# Editing a minibinder against an mRNA interferase

Target, an mRNA interferase from Streptosporangiaceae (possibly one domain of it): MLELRRGDIVYVFLHGRVGFERNDDHYVNGRPALVIQNDGGNSRRSQTIVATLTGARAYKNKPTQVLVGKEELGAGGKDSVIDCGDILTIDRRRINECMGVWASLSPSTMRAVDAALQKSLALPRTS

Starting minibinder, 67 residues: GIERLKRRAIRNLRKAERSTDPEEKAMPMNGARTFTEFILAELGKSVTDENVEALMGELAEEARRQQ

Co-folded model of the target and the binder:
Amino acid sequence: MLELRRGDIVYVFLHGRVGFERNDDHYVNGRPALVIQNDGGNSRRSQTIVATLTGARAYKNKPTQVLVGKEELGAGGKDSVIDCGDILTIDRRRINECMGVWASLSPSTMRAVDAALQKSLALPRTS
Amino acid sequence: GIERLKRRAIRNLRKAERSTDPEEKAMPMNGARTFTEFILAELGKSVTDENVEALMGELAEEARRQQ
Repeated sequence: MLELRRGDIVYVFLHGRVGFERNDDHYVNGRPALVIQNDGGNSRRSQTIVATLTGARAYKNKPTQVLVGKEELGAGGKDSVIDCGDILTIDRRRINECMGVWASLSPSTMRAVDAALQKSLALPRTS
Repeated sequence: GIERLKRRAIRNLRKAERSTDPEEKAMPMNGARTFTEFILAELGKSVTDENVEALMGELAEEARRQQ
């Protein structure tokens, strides 16, 4: 199994076991998702918690959305939106281990994600 | 960079070659193809089936030489 840390981007299968679609379908390896579960949970549980990524065209300047540039996602990455309103608990077997950990987000991007999660979940600030 | 993508493509090609079950081969082969497409894009080359197959063939030969 991959070692998962909060802030990692992985590819996940979100629609049951249907096998792989055609090789020219960009969903054949699953969809990119951001690991948002704390690392205590990531190391101990058979499940993790993710927020899904979409293409940057889905950006609507919502406080629950975080833009992430292709530079941070690395070679082959696209400008993307982290949708902190689309949060899923998944079995770790849904993670495509052949794709591995695609990228790991910077601390500054993860601070933006934290703020977006607070908005999405109506969490109070820690003051 | 491109070298990280090549290493990931080669790792997947080796995994596919070690697999004897066609279903076990599919996931690493799909991964290898995706990393190959990313390499072509980074090199500014057209991401066509022909270009992908050619580059994947080169990477597969490299993977076998390293086994």

The site was mostly loops. The binder's first helix hydrogen-bonded to the backbone of target residues C98, M99, V101 and W102. Its second helix laid side chains against the target's C98, M99 and W102, and also reached the loops around V28 and A75.

Nothing here was measured: all structures and outcomes are computed predictions. Each step made substitutions in the parent sequence, the best binder up to that point.

## Step 1: R to N at position 8, K to D at position 15

Binder R8 hydrogen-bonded to the backbone of target M99 and V101, while K15 lay against target C98. Together, the substitutions were predicted to impair binding severely, and were dropped. The variant could not be placed reliably, but shorter side chains may have fallen short of these partners.

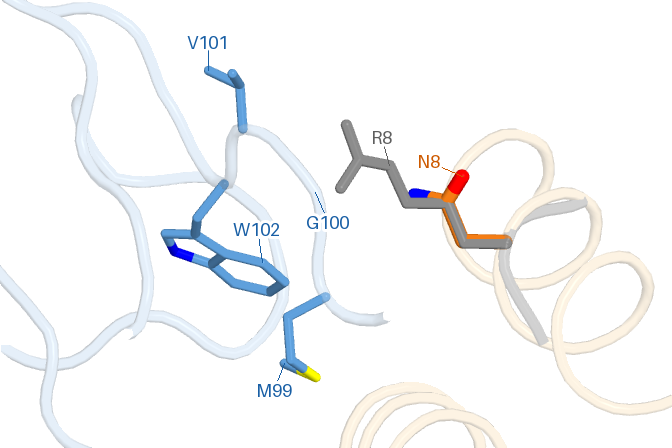
R to N at position 8, overlaid on the parent pose near target M99 to W102, with the old side chain gray, the new one orange and the target blue. Each close-up shows one of several predicted models, with close polar atoms joined by dashes; only those that persist from model to model count as bonds in the text.

## Step 2: R to S at position 8, G to M at position 31, F to Y at position 35

Besides R8, this changed binder G31, whose backbone bonded to target N29, and F35, which rested on target M99 and W102. The model's guess was that the trio greatly weakened binding, so the parent stayed. With no dependable pose, no single substitution could be blamed.

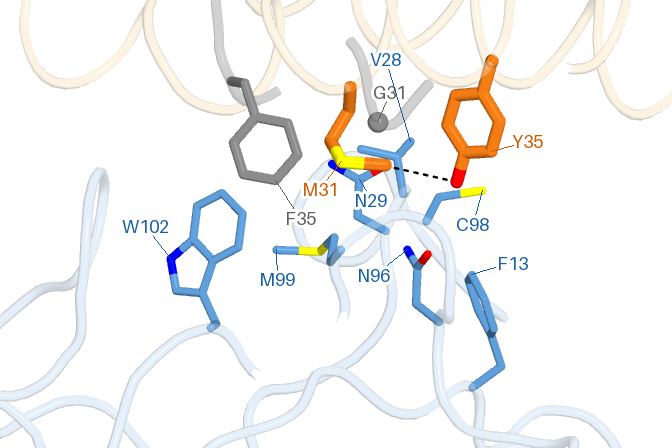
G to M at position 31 and F to Y at position 35, with target N29, C98, M99 and W102.

## Step 3: L to P at position 5, N to L at position 30

Binder L5 touched target A75 and W102, and N30 touched target V28. The pair appeared to impair modelled binding and was discarded. The pose was uncertain, though proline, lacking a backbone NH, could have disturbed the first helix.

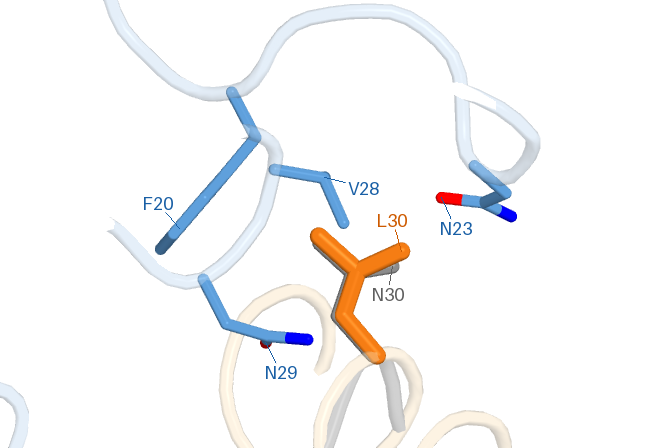
N to L at position 30, overlaid on the parent pose near target V28 and N29.

## Step 4: N to Y at position 30

Here the binder's contact with target V28 was changed on its own. If tyrosine was introduced, binding was expected to weaken sharply, so asparagine stayed. No trustworthy complex emerged; the ring may have suited this loop poorly.

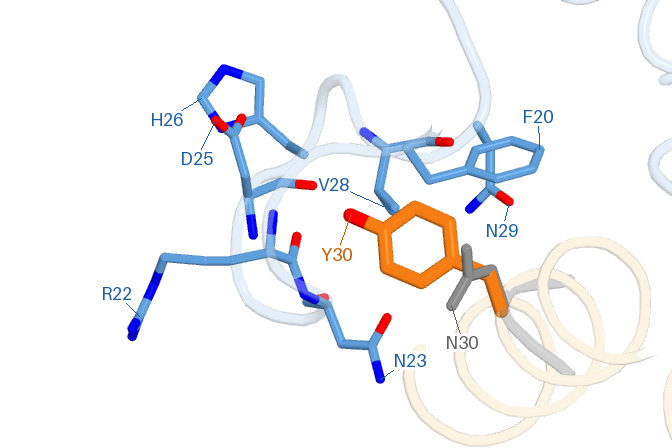
N to Y at position 30, overlaid on the parent pose near target F20, V28 and N29.

## Step 5: F to M at position 35, F to V at position 38, E to R at position 42

Both binder phenylalanines touched target W102, while E42 met target A75 and bonded to the G76 backbone. Compared with the parent, the variant showed a large loss of predicted affinity and was rejected. Its placement was unresolved, but removing the rings and reversing a charge were both plausible costs.

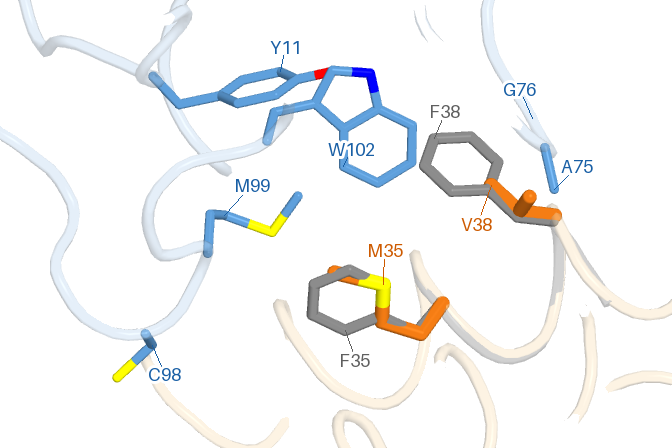
F to M at position 35 and F to V at position 38, overlaid on the parent pose near target G76, M99 and W102.

## Step 6: M to Y at position 27, R to M at position 33

Binder M27 lay against target N96 and C98; R33 had no lasting contact. With these substitutions, computed affinity fell steeply, and neither was kept. The pose was unreliable, though a rigid ring may have fitted less easily than flexible methionine.

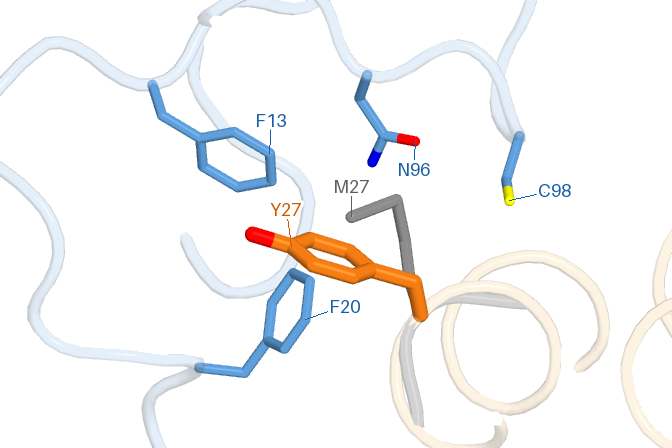
M to Y at position 27, overlaid on the parent pose near target F13, N96 and C98.

## Step 7: N to S at position 30

This put a smaller polar residue where binder N30 met target V28. Serine was predicted to impair binding and was set aside, again without a clear pose. Since larger and smaller replacements both lost, asparagine's particular size and polarity may have mattered.

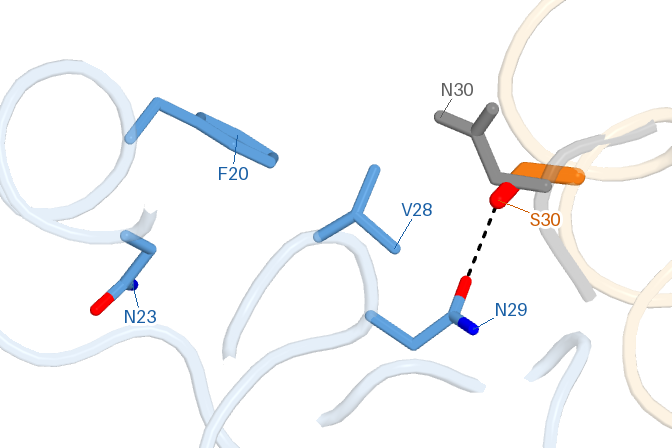
N to S at position 30, with target V28 and N29.

## Step 8: G to A at position 31

Binder G31 offered only its backbone bond to target N29. The model's guess was that alanine greatly strengthened binding, and this variant became the parent.

A31 kept the bond and added contact with target C98 and M99, although binder T34 lost touch with M99. The methyl group probably filled a small hydrophobic gap, and alanine also favors a helix more than glycine does.

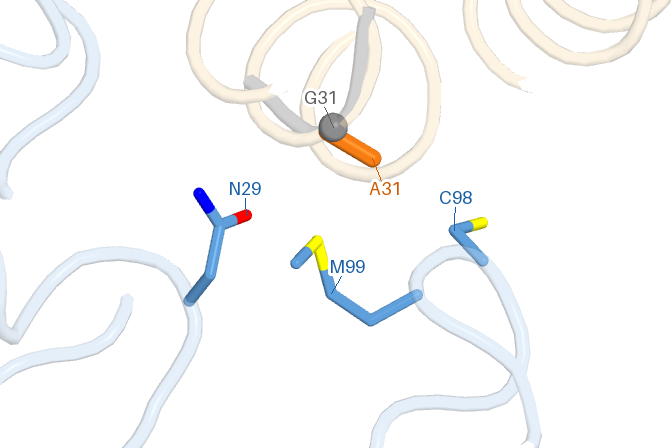
G to A at position 31, with target N29, C98 and M99.

## Step 9: R to I at position 4, M to W at position 27

Binder R4 bonded to the backbone of target V101 and W102, and M27 now touched target F13 and N96. The pair appeared to impair modelled binding badly and was dropped.

I4 made no lasting contact, and W27 kept only target F13. The binder shifted, and its R8 lost the bond to target M99. Isoleucine's side chain cannot donate hydrogen bonds, which likely contributed.

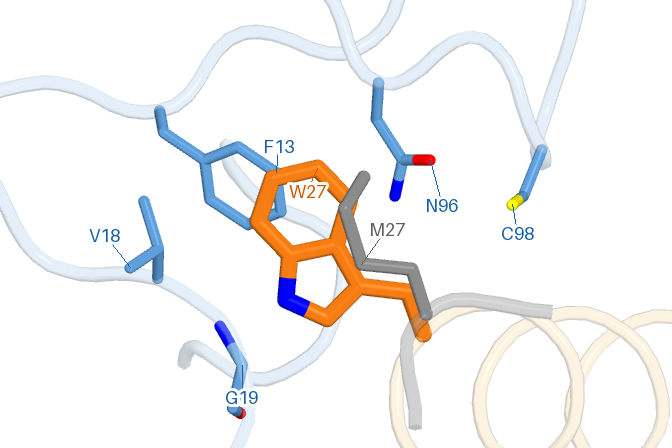
M to W at position 27, with target F13, N96 and C98.

## Step 10: R to L at position 4, F to Y at position 35

This replaced binder R4's backbone-bonding side chain and added a hydroxyl to the ring facing target M99 and W102. With both introduced, binding was expected to weaken greatly, so the parent stood. No convincing pose formed, but leucine, like isoleucine, could not have replaced arginine's bonds.

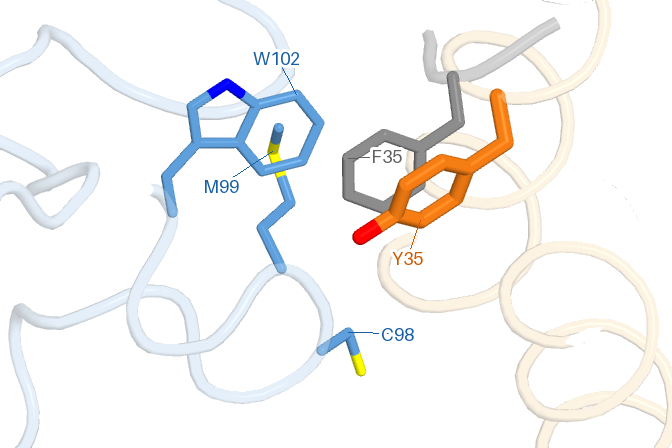
F to Y at position 35, with target C98, M99 and W102.

## Step 11: A to R at position 26, P to A at position 28

Binder A26 had no regular partner, while P28 sat against target C98. Relative to the parent, the variant gained predicted affinity and was carried forward.

R26 found no stable contact, and A28 only grazed target C98. Binder K15 loosened from C98, and A31 lost its bond to target N29. These contacts did not explain the gain; removing proline may have steadied the helix.

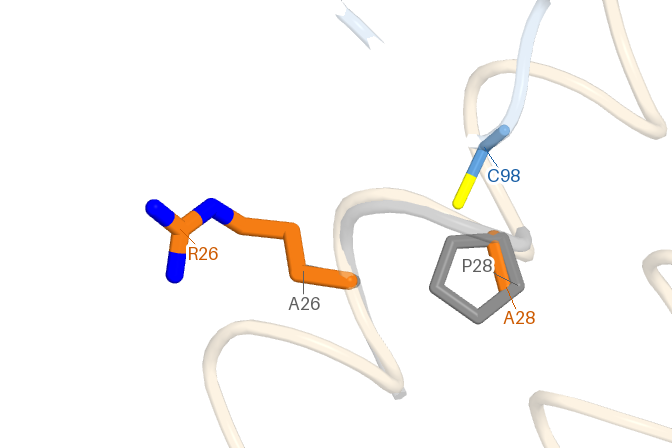
P to A at position 28 and A to R at position 26, with target C98.

## Step 12: R to Q at position 8, R to Q at position 14, F to W at position 35

Binder R8 bonded to the backbone of target M99 and V101, R14 had no consistent contact, and F35 covered target M99 and W102. With these substitutions, computed affinity rose, giving a new parent.

W35 kept those contacts and bonded to the target's M99 backbone, while Q8 only brushed M99 and Q14 stayed free. Binder R11 gained a backbone bond to target C98, T34 regained target M99, and L5 lost target W102. Tryptophan's ring NH may have helped offset R8's lost bonds, though it was never tested alone.

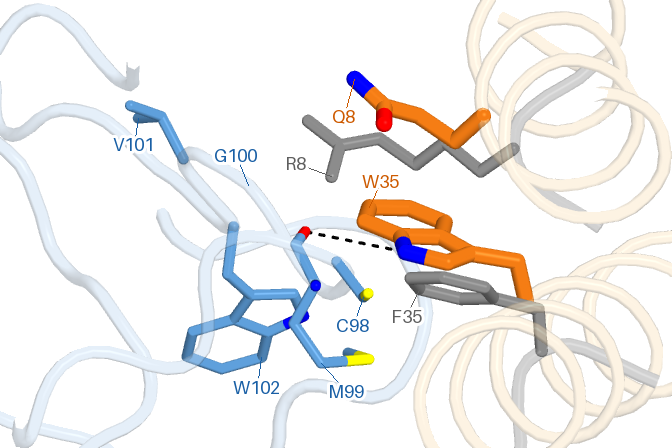
F to W at position 35 and R to Q at position 8, with target C98 to W102.

## Step 13: A to V at position 28

Binder A28 made only glancing contact with target C98. Valine was predicted to impair binding severely and was rejected, even though it touched C98 more fully. Its branched side chain may have crowded the spot or strained the helix.

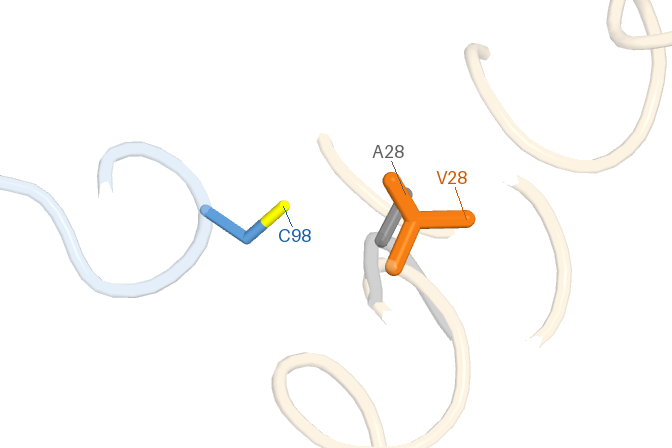
A to V at position 28, with target C98.

## Step 14: Q to F at position 8, A to L at position 28

Binder Q8 and A28 lightly touched target M99 and C98, respectively. The model's guess was that the pair greatly weakened binding, and it was discarded.

L28 pressed against target C98, while F8 found no partner. Binder R11 and W35 lost their bonds to the target backbone, and N12 lost its close fit against C98. Extra bulk may have pried the surfaces apart.

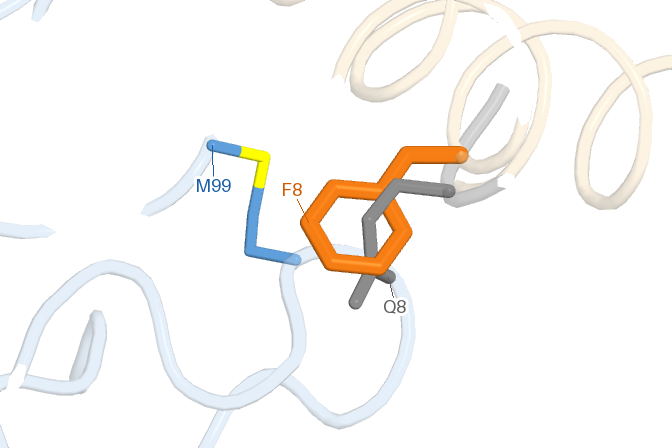
Q to F at position 8, with target M99.

## Step 15: M to F at position 27, N to A at position 30

Binder M27 touched target F13, and N30 touched target V28. These substitutions appeared to impair modelled binding heavily, so neither was kept. F27 still met target F13, but A30 lost V28 and only skimmed target N29. That loss may have contributed, as may the stiffer side chain at position 27.

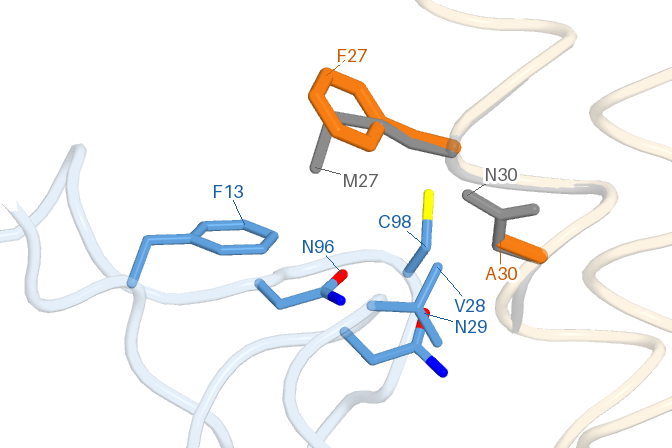
M to F at position 27 and N to A at position 30, with target F13, V28 and N29.

## Step 16: L to T at position 5, L to F at position 13

Binder L5 touched target A75, while L13 had no persistent contact. With both replaced, binding was expected to improve, and the variant became the parent. T5 still met target A75, and the binder's new F13 stayed off the interface, so the contacts left the gain unexplained.

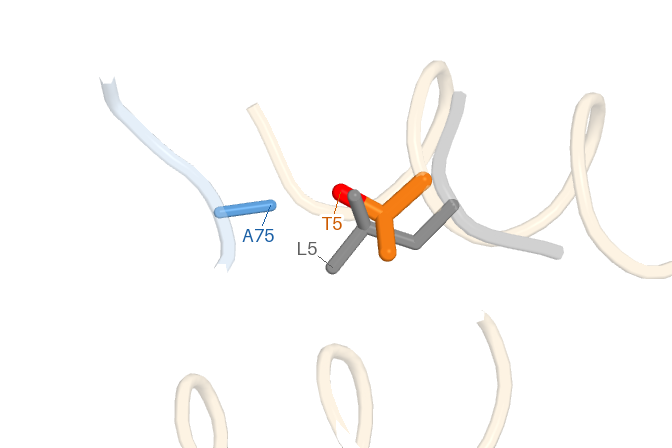
L to T at position 5, with target A75.

## Step 17: R to K at position 11, K to L at position 15, A to N at position 28

Binder R11 bonded to the backbone of target C98, which K15 and A28 both grazed. Compared with the parent, the variant lost much of its predicted affinity and was dropped. Its pose was uncertain, but lysine's shorter reach or a larger residue at position 28 could have hurt.

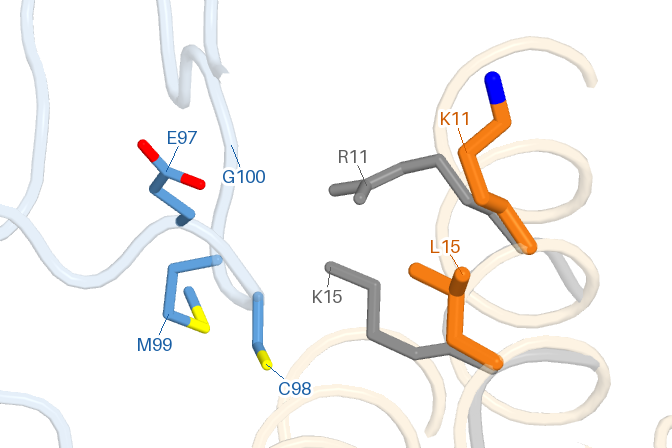
R to K at position 11 and K to L at position 15, overlaid on the parent pose near target E97 to G100.

## The final design

The best design came from step 16 and combined the substitutions of steps 8, 11, 12 and 16. It was predicted to bind far better than the start, with a confidently modelled interface in which binder R26 now touched target F20.

Final sequence: GIERTKRQAIRNFQKAERSTDPEEKRMAMNAARTWTEFILAELGKSVTDENVEALMGELAEEARRQQ

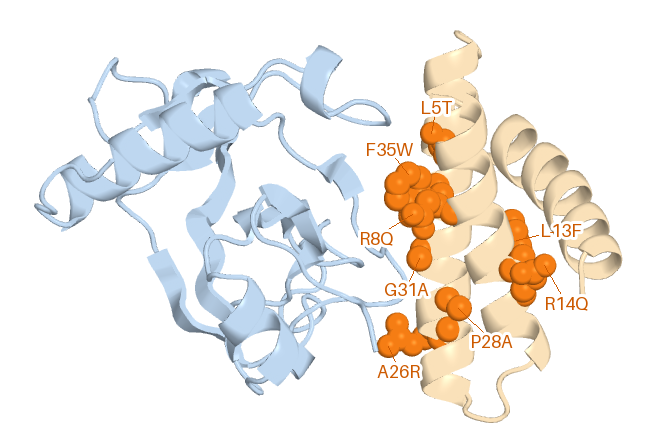
The final complex, with the target pale blue, the binder pale orange and the changed side chains as orange spheres.

## What this target wants

The predictions favored hydrogen-bond donors along the target's backbone from C98 to W102, supplied by binder R4, R11, N12 and W35. They also favored aromatic binder residues at positions 35 and 38 over target W102, and alanine at position 31 against target C98 and M99, the clearest single gain. Around this core, binder M27 met target F13, N30 and T34 held the target's V28 and N29, and T5 and E42 touched target A75.

The predictions argued against replacing binder N30 or putting anything larger than alanine at position 28. Hydrophobic residues at position 4 and rings at position 27 also fared poorly, although they were only tried alongside other substitutions.